Target, an Arm DNA-binding domain-containing protein from Salegentibacter: MKLVYLQNTNNAYVLKAEVTFKFLGVSLGRRSKIFIRKYSDKKWREEKSGKLASRKEKFYLNKWLSDHQKFVEHY

Starting binder, a nanobody: EVQLLESGGGLVQPGGSLRLSCAASGRTSSLQIMGWFRQAPGKGREFVATINLSGGSTYYGDSVKGRFTISRDNSKNTAYLQMNSLRAEDTAVYYCAASNPIYWPIDSAENYDYWGQGTQVTVSS

Folding the sequences together gives this model.
């Protein structure tokens, strides 16, 4: 997964990620997903489906938020 | 549509100071990030500094850290670059840049959607 954007707005973190699909080490395509983490529930959800981020997705989302939190934090 | 206009460039002696301004106009309420890049003759654009317009958090290029300060005044849709302890190598055209959303990495020029026309800063004895 690759971070496209991350911002803090409307009492939520909004993150767009790009996912590359691979088979036998060959890239077969790319798609993007938008994830929202509201301050109120502190859970990452995919914007379109409303479903919770998978365990793998949550690992990357939390890592990226932690890495860049000082820049995106709203005071 | 957003337009950016830089001002405050000029000629200054080494060790001197200048303050650059970037006024945004048009659909400015959605802007999330504003920053500064610079370009010396024969070189590519170098990242200088950027500011998150919502929270005010800042990030600086290594070559200017400790000498330059970026700030904003959201009521005027304006970002400022205070440049202190200027050196000859700071001579460049300084460009304001802005975007919505905040694309990563934030120190890469291709991640900014809107650009000003630039203001010349010359540091010479």
């Amino acid at each position: 997964m690759k971070l496209v954007y991350l911002q803090n707005t409307n009492n939520a973190y909004v993150l767009k990620a790009e996912v590359t699909f691979k088979f036998l080490g060959v890239s077969l395509g790319r798609r993007s997903k938008i994830f929202i983490r509201k301050y109120s529930d502190k859970k990452w959800r995919e914007e379109k489906s409303g479903k919770l981020a998978s365990r793998k997705e949550k690992f990357y989302l939390n890592k990226w938020l932690s890495d860049h939190q000082k820049f995106v934090e709203h005071y | 549509e957003v337009q950016l206009l830089e001002s405050g460039g000029g000629l200054v002696q080494p060790g001197g100071s200048l303050r650059l301004s970037c006024a945004a106009s048009g659909r400015t309420s959605s802007l999330q990030i504003m920053g500064w890049f610079r370009q010396a003759p024969g070189k590519g654009r170098e990242f200088v500094a950027t500011i998150n317009l919502s929270g005010g958090s800042t990030y600086y290029g290594d070559s200017v850290k400790g000498r330059f300060t970026i700030s904003r005044d959201n009521s005027k849709n304006t970002a400022y670059l205070q440049m202190n302890s200027l050196r000859a190598e700071d001579t460049a055209v300084y460009y304001c840049a802005a975007s919505n959303p905040i694309y990563w990495p934030i120190d890469s020029a291709e991640n900014y959607d809107y650009w000003g026309q630039g203001t010349q800063v010359t540091v010479s004895s």

The target site joined a strand, L3 to Q7, with a helical patch spanning H68 to V72, beside the terminal loop, E73 to Y75. The binder's CDR3 lay along the strand, where its W104 paired with the backbone of target V4, while side chains from all three CDRs gathered around target F71. Numbering runs sequentially along each chain rather than by an antibody scheme. All complexes were modeled, so structures and binding outcomes alike are predictions, not measurements.

## Design 1: Y103L

Y103L, in CDR3, was predicted to destabilize the complex relative to the starting design. The tyrosine had packed against target V4 and Y5, whereas the variant had no reliable pose. Leucine is also hydrophobic, so the broad aromatic ring was probably what suited this strand.

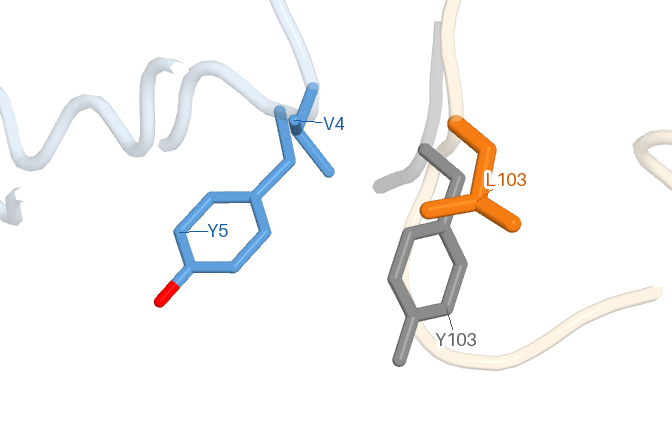
Y103L beside target V4 and Y5, with the old side chain gray, the new one orange and target residues blue. Each close-up shows one of several predicted models, with close polar atoms joined by dashes; the text goes by what most predictions agree on, which may be fewer bonds.

## Design 2: N52V and S54K

N52V and S54K, both in CDR2, brought a predicted loss. Binder N52 had rested on target F71 and hydrogen-bonded to its backbone, while S54 only grazed target H74. Valine's side chain cannot make that bond, but with two edits and an uncertain pose, the cause remained open.

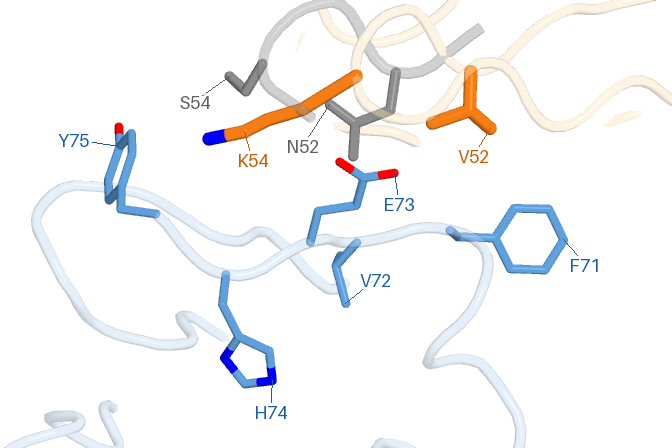
N52V and S54K near target F71 to Y75.

## Design 3: G56R

G56R, in CDR2, was favored by the calculation and became the current lead. Glycine had made no steady contact, and arginine only brushed target E73, but the interface shifted. Binder S54 gained hydrogen bonds to E73 and binder Q32 packed on target Y75, while the binder's T50 and W104 left target F71 and its S57 released target K70. The benefit may therefore have been indirect.

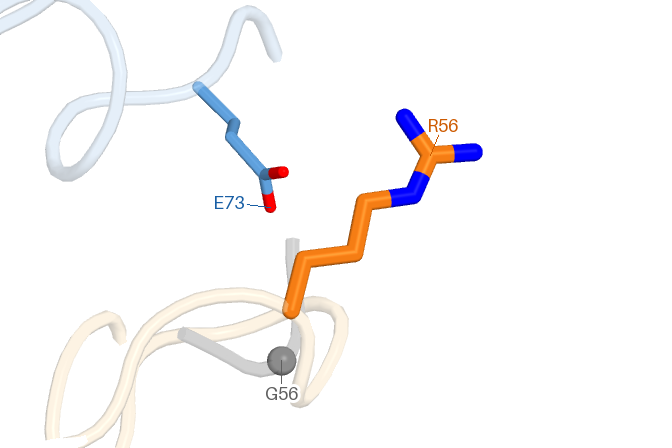
G56R near target E73, with the old binder laid onto the new pose.

## Design 4: S54N and P101I

S54N in CDR2 and P101I in CDR3 gave a large predicted gain, and both were carried forward. Serine had bonded to target E73; asparagine bonded to the backbones of E73 and Y75 and packed on Y75. Isoleucine kept proline's contact with target Y5 but not Q7. Binder R56 and S57 also formed backbone-directed bonds to target Y75 and K70, respectively, though binder Q32 and W104 lost some packing. This design alone could not apportion the credit.

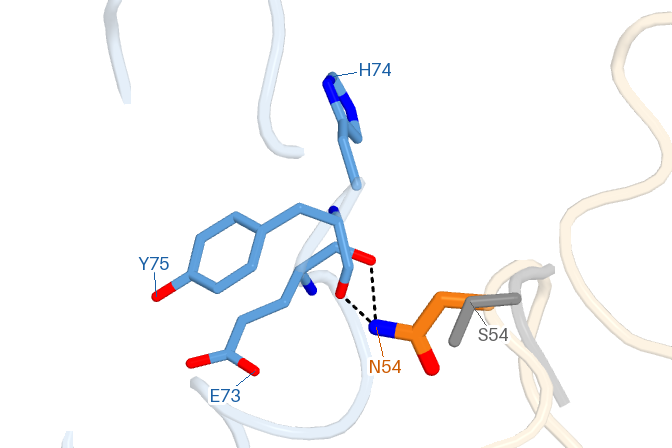
S54N beside target E73, H74 and Y75.

## Design 5: I102D

I102D, in CDR3, was predicted to weaken binding sharply. Isoleucine had packed on target F71, and the variant could not be placed with confidence. A carboxylate is costly to strip of water, which an aromatic face would probably not repay.

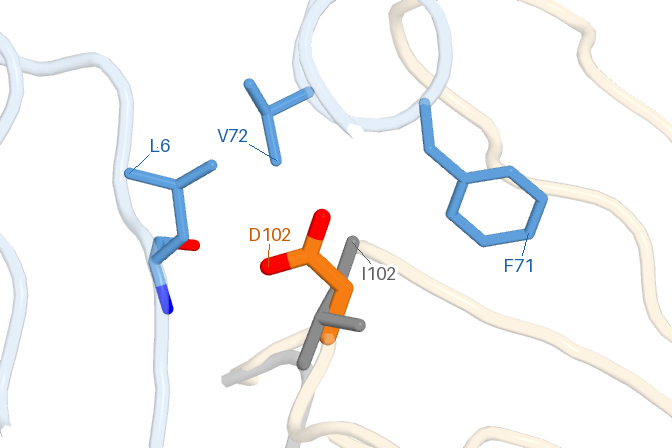
I102D near target L6, F71 and V72, with the variant laid onto the earlier pose.

## Design 6: I106M

I106M, in CDR3, was predicted to stabilize the complex and joined the current lead. Both side chains packed on target F71; elsewhere, binder S57 gained packing on target K70 and binder I33 lost it on F71. Unbranched, flexible methionine may fit the ring better, though the contacts did not settle this.

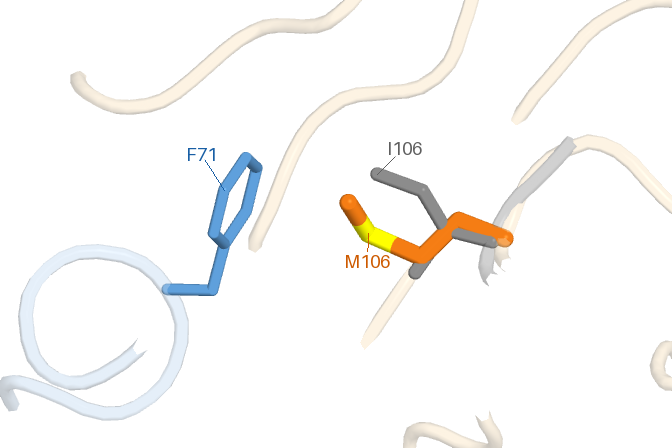
I106M against target F71.

## Design 7: R56L and I101P

R56L with I101P was strongly disfavored by the calculation. Leucine packed on target Y75 in place of arginine's hydrogen bond to its backbone. The restored proline touched target Y5 and Q7, where isoleucine had touched only Y5. Either edit could have been responsible.

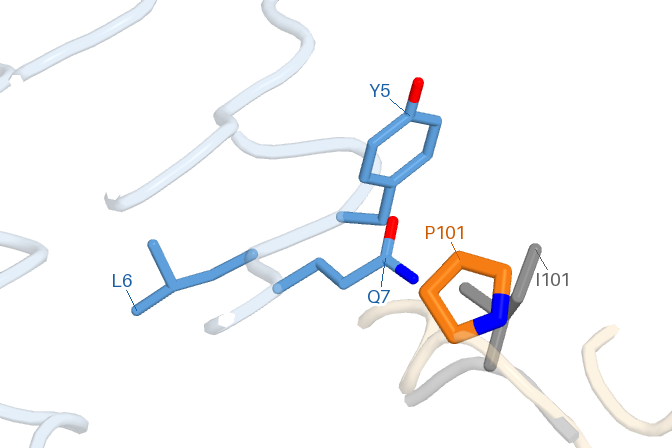
I101P beside target Y5, L6 and Q7.

## Design 8: I101P

I101P alone produced a large predicted loss, although proline again added contact with target Q7. Isoleucine may pack better on target Y5, or leave CDR3 freer than proline's ring allows. The result supported a role for P101I in design 4 and showed that design 7's loss need not have involved R56L.

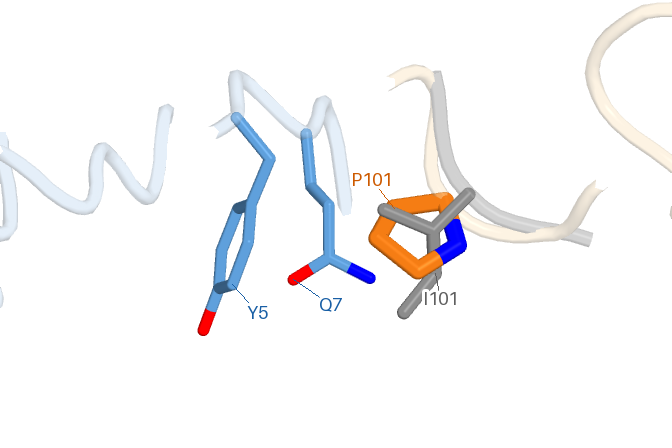
I101P beside target Y5 and Q7.

## Design 9: N52D and Y59R

N52D and Y59R, in CDR2, were predicted to destabilize the complex greatly, and no dependable pose emerged. Binder N52 had packed on target F71 and bonded to the backbones of K70 and F71, while Y59 scarcely met F71. Aspartate cannot donate hydrogen bonds as asparagine does, a plausible cause, although Y59R may have contributed.

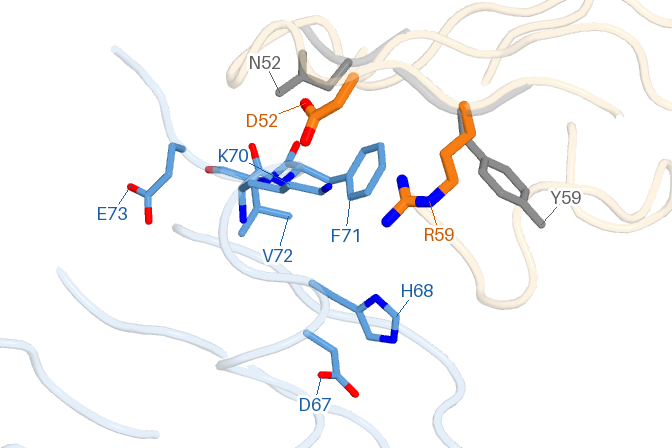
N52D and Y59R near target D67, H68 and K70 to E73, with the variant laid onto the earlier pose.

## Design 10: I101D

I101D led to a large predicted loss and an unresolved pose. Isoleucine's packing on target Y5 would be hard to reproduce with a short, charged group. Taken with the proline result, this suggested a need for an extended hydrophobic side chain.

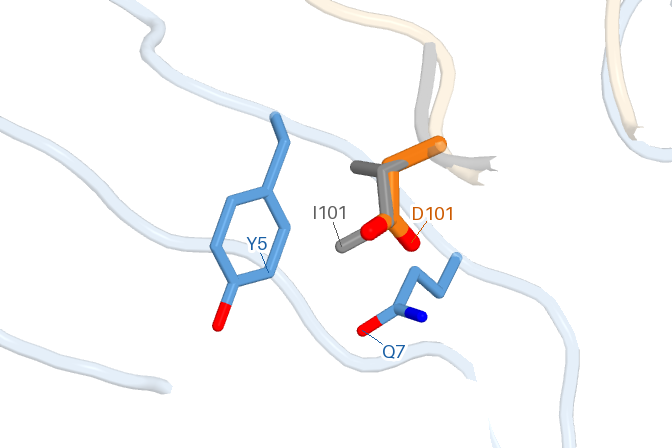
I101D near target Y5 and Q7, with the variant laid onto the earlier pose.

## Design 11: R56W and Y59M

The calculation heavily disfavored R56W with Y59M. Tryptophan packed on target Y75 but lacked arginine's backbone-directed bond, and methionine, like tyrosine, only skimmed target F71. A new bond from binder N54's backbone to Y75 did not compensate. Arginine's polar contact may have mattered, but neither edit was tested alone.

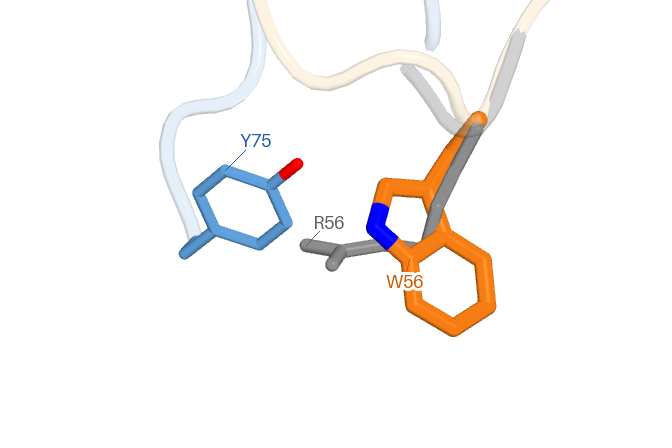
R56W against target Y75.

## Design 12: W104Y

W104Y, in CDR3, was predicted to weaken binding. Tyrosine preserved the backbone pairing with target V4 and the packing on target L3, Y5 and H68, but lost tryptophan's contact with L6 and hydrogen bond to H68. Binder Y103 also slipped off V4. The smaller ring apparently bridged strand and helix less completely.

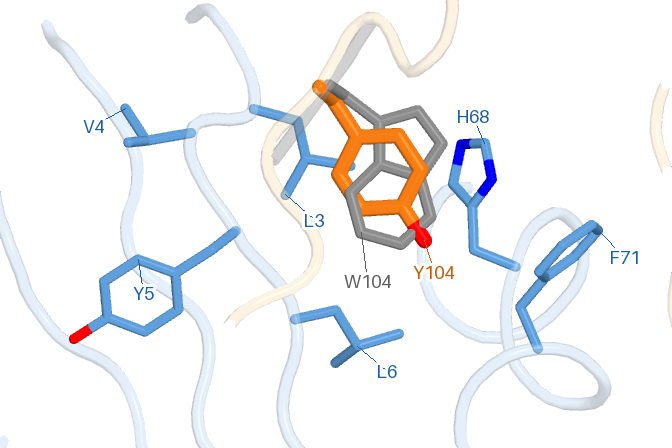
W104Y among target L3 to L6, H68 and F71.

## Design 13: W104A

W104A was predicted to destabilize the complex severely, leaving no trustworthy pose. A methyl group cannot span target L3, Y5, L6 and H68 as the indole had. Alanine could in principle still pair with the target's V4 backbone, so that pairing probably depended on side-chain support.

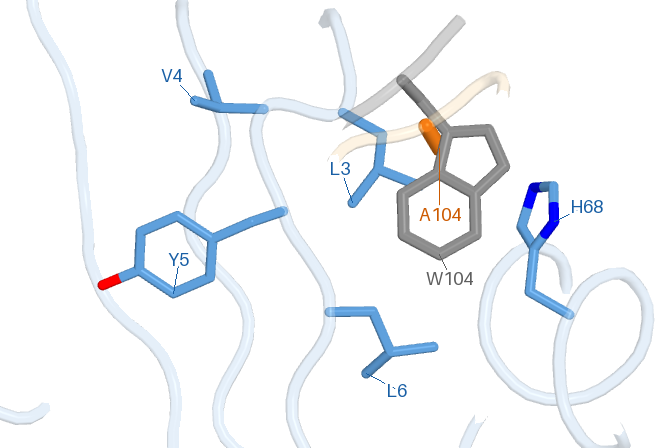
W104A among target L3 to L6 and H68.

## Design 14: I102W

I102W gave a large predicted loss. Isoleucine had packed only on target F71; tryptophan also reached target L3, L6, H68 and V72 and paired with L6's backbone. Binder W104, however, lost its packing on target Y5 and L6 and its bond to H68. The two indoles seemed to compete for one surface.

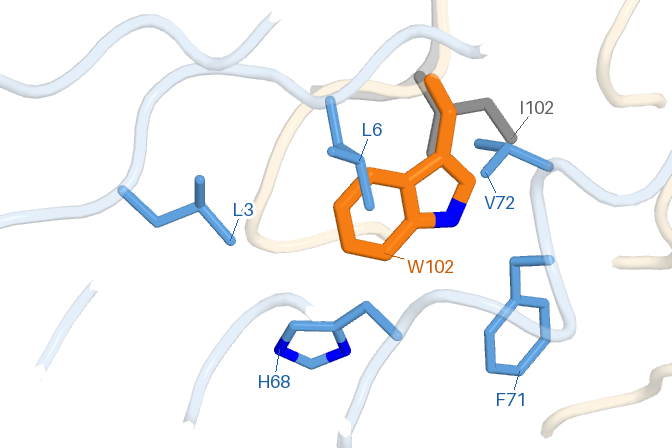
I102W among target L3, L6, H68, F71 and V72.

## Design 15: N54S and W104A

N54S with W104A was strongly disfavored by the calculation and had no credible pose. The edits removed the asparagine that bonded to target E73's backbone and the indole that bridged strand and helix. Since W104A alone had caused a large predicted loss, little could be learned about position 54.

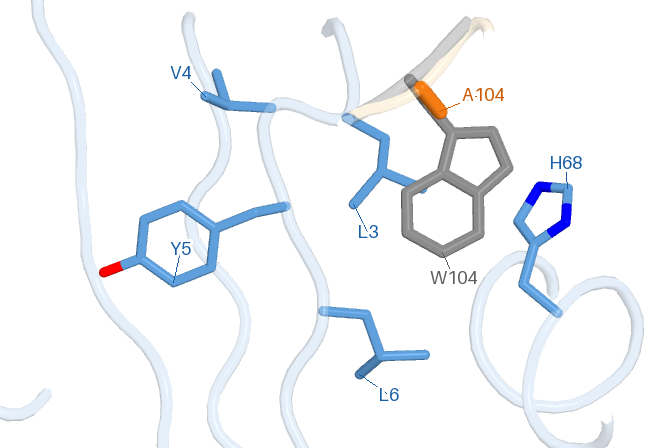
W104A near target L3 to L6 and H68, with the variant laid onto the earlier pose.

## Design 16: W104V and M106I

W104V and M106I were predicted to weaken binding greatly, and the pose was uncertain. Valine is hydrophobic but lacks the indole's reach and its means of bonding to target H68. M106I undid an earlier favored edit against target F71, so both probably contributed.

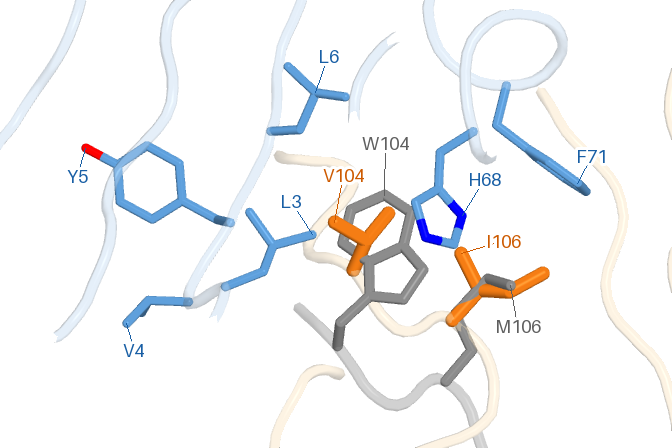
W104V and M106I near target L3 to L6, H68 and F71.

## What the target wants

The best design overall was design 6, carrying S54N, G56R, P101I and I106M. It had a confidently modeled interface and a large predicted gain over the start.

Its sequence: EVQLLESGGGLVQPGGSLRLSCAASGRTSSLQIMGWFRQAPGKGREFVATINLNGRSTYYGDSVKGRFTISRDNSKNTAYLQMNSLRAEDTAVYYCAASNIIYWPMDSAENYDYWGQGTQVTVSS

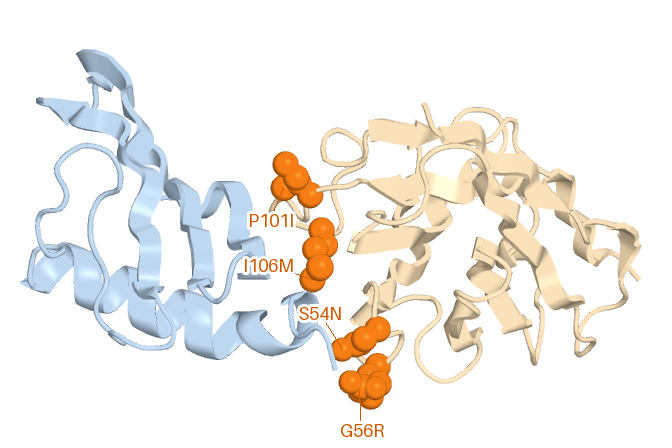
The final complex, with the target pale blue, the binder pale orange and side chains that differ from the start as orange spheres.

The predictions favored a hydrophobic CDR3 centered on binder W104, whose large ring joined the target's strand to H68. Around it, they preferred aromatic Y103 on target V4 and Y5, aliphatic I101 on Y5, and moderately sized I102 and M106 on target F71.

In CDR2, the favored design used polar N52, N54, R56 and S57 to hydrogen-bond with the target backbone from K70 to Y75, although only R56 was tested singly.

The calculations argued against shrinking binder positions 103 or 104, placing aspartate at 101 or 102, restoring proline at 101, and crowding W104 with a second tryptophan at 102.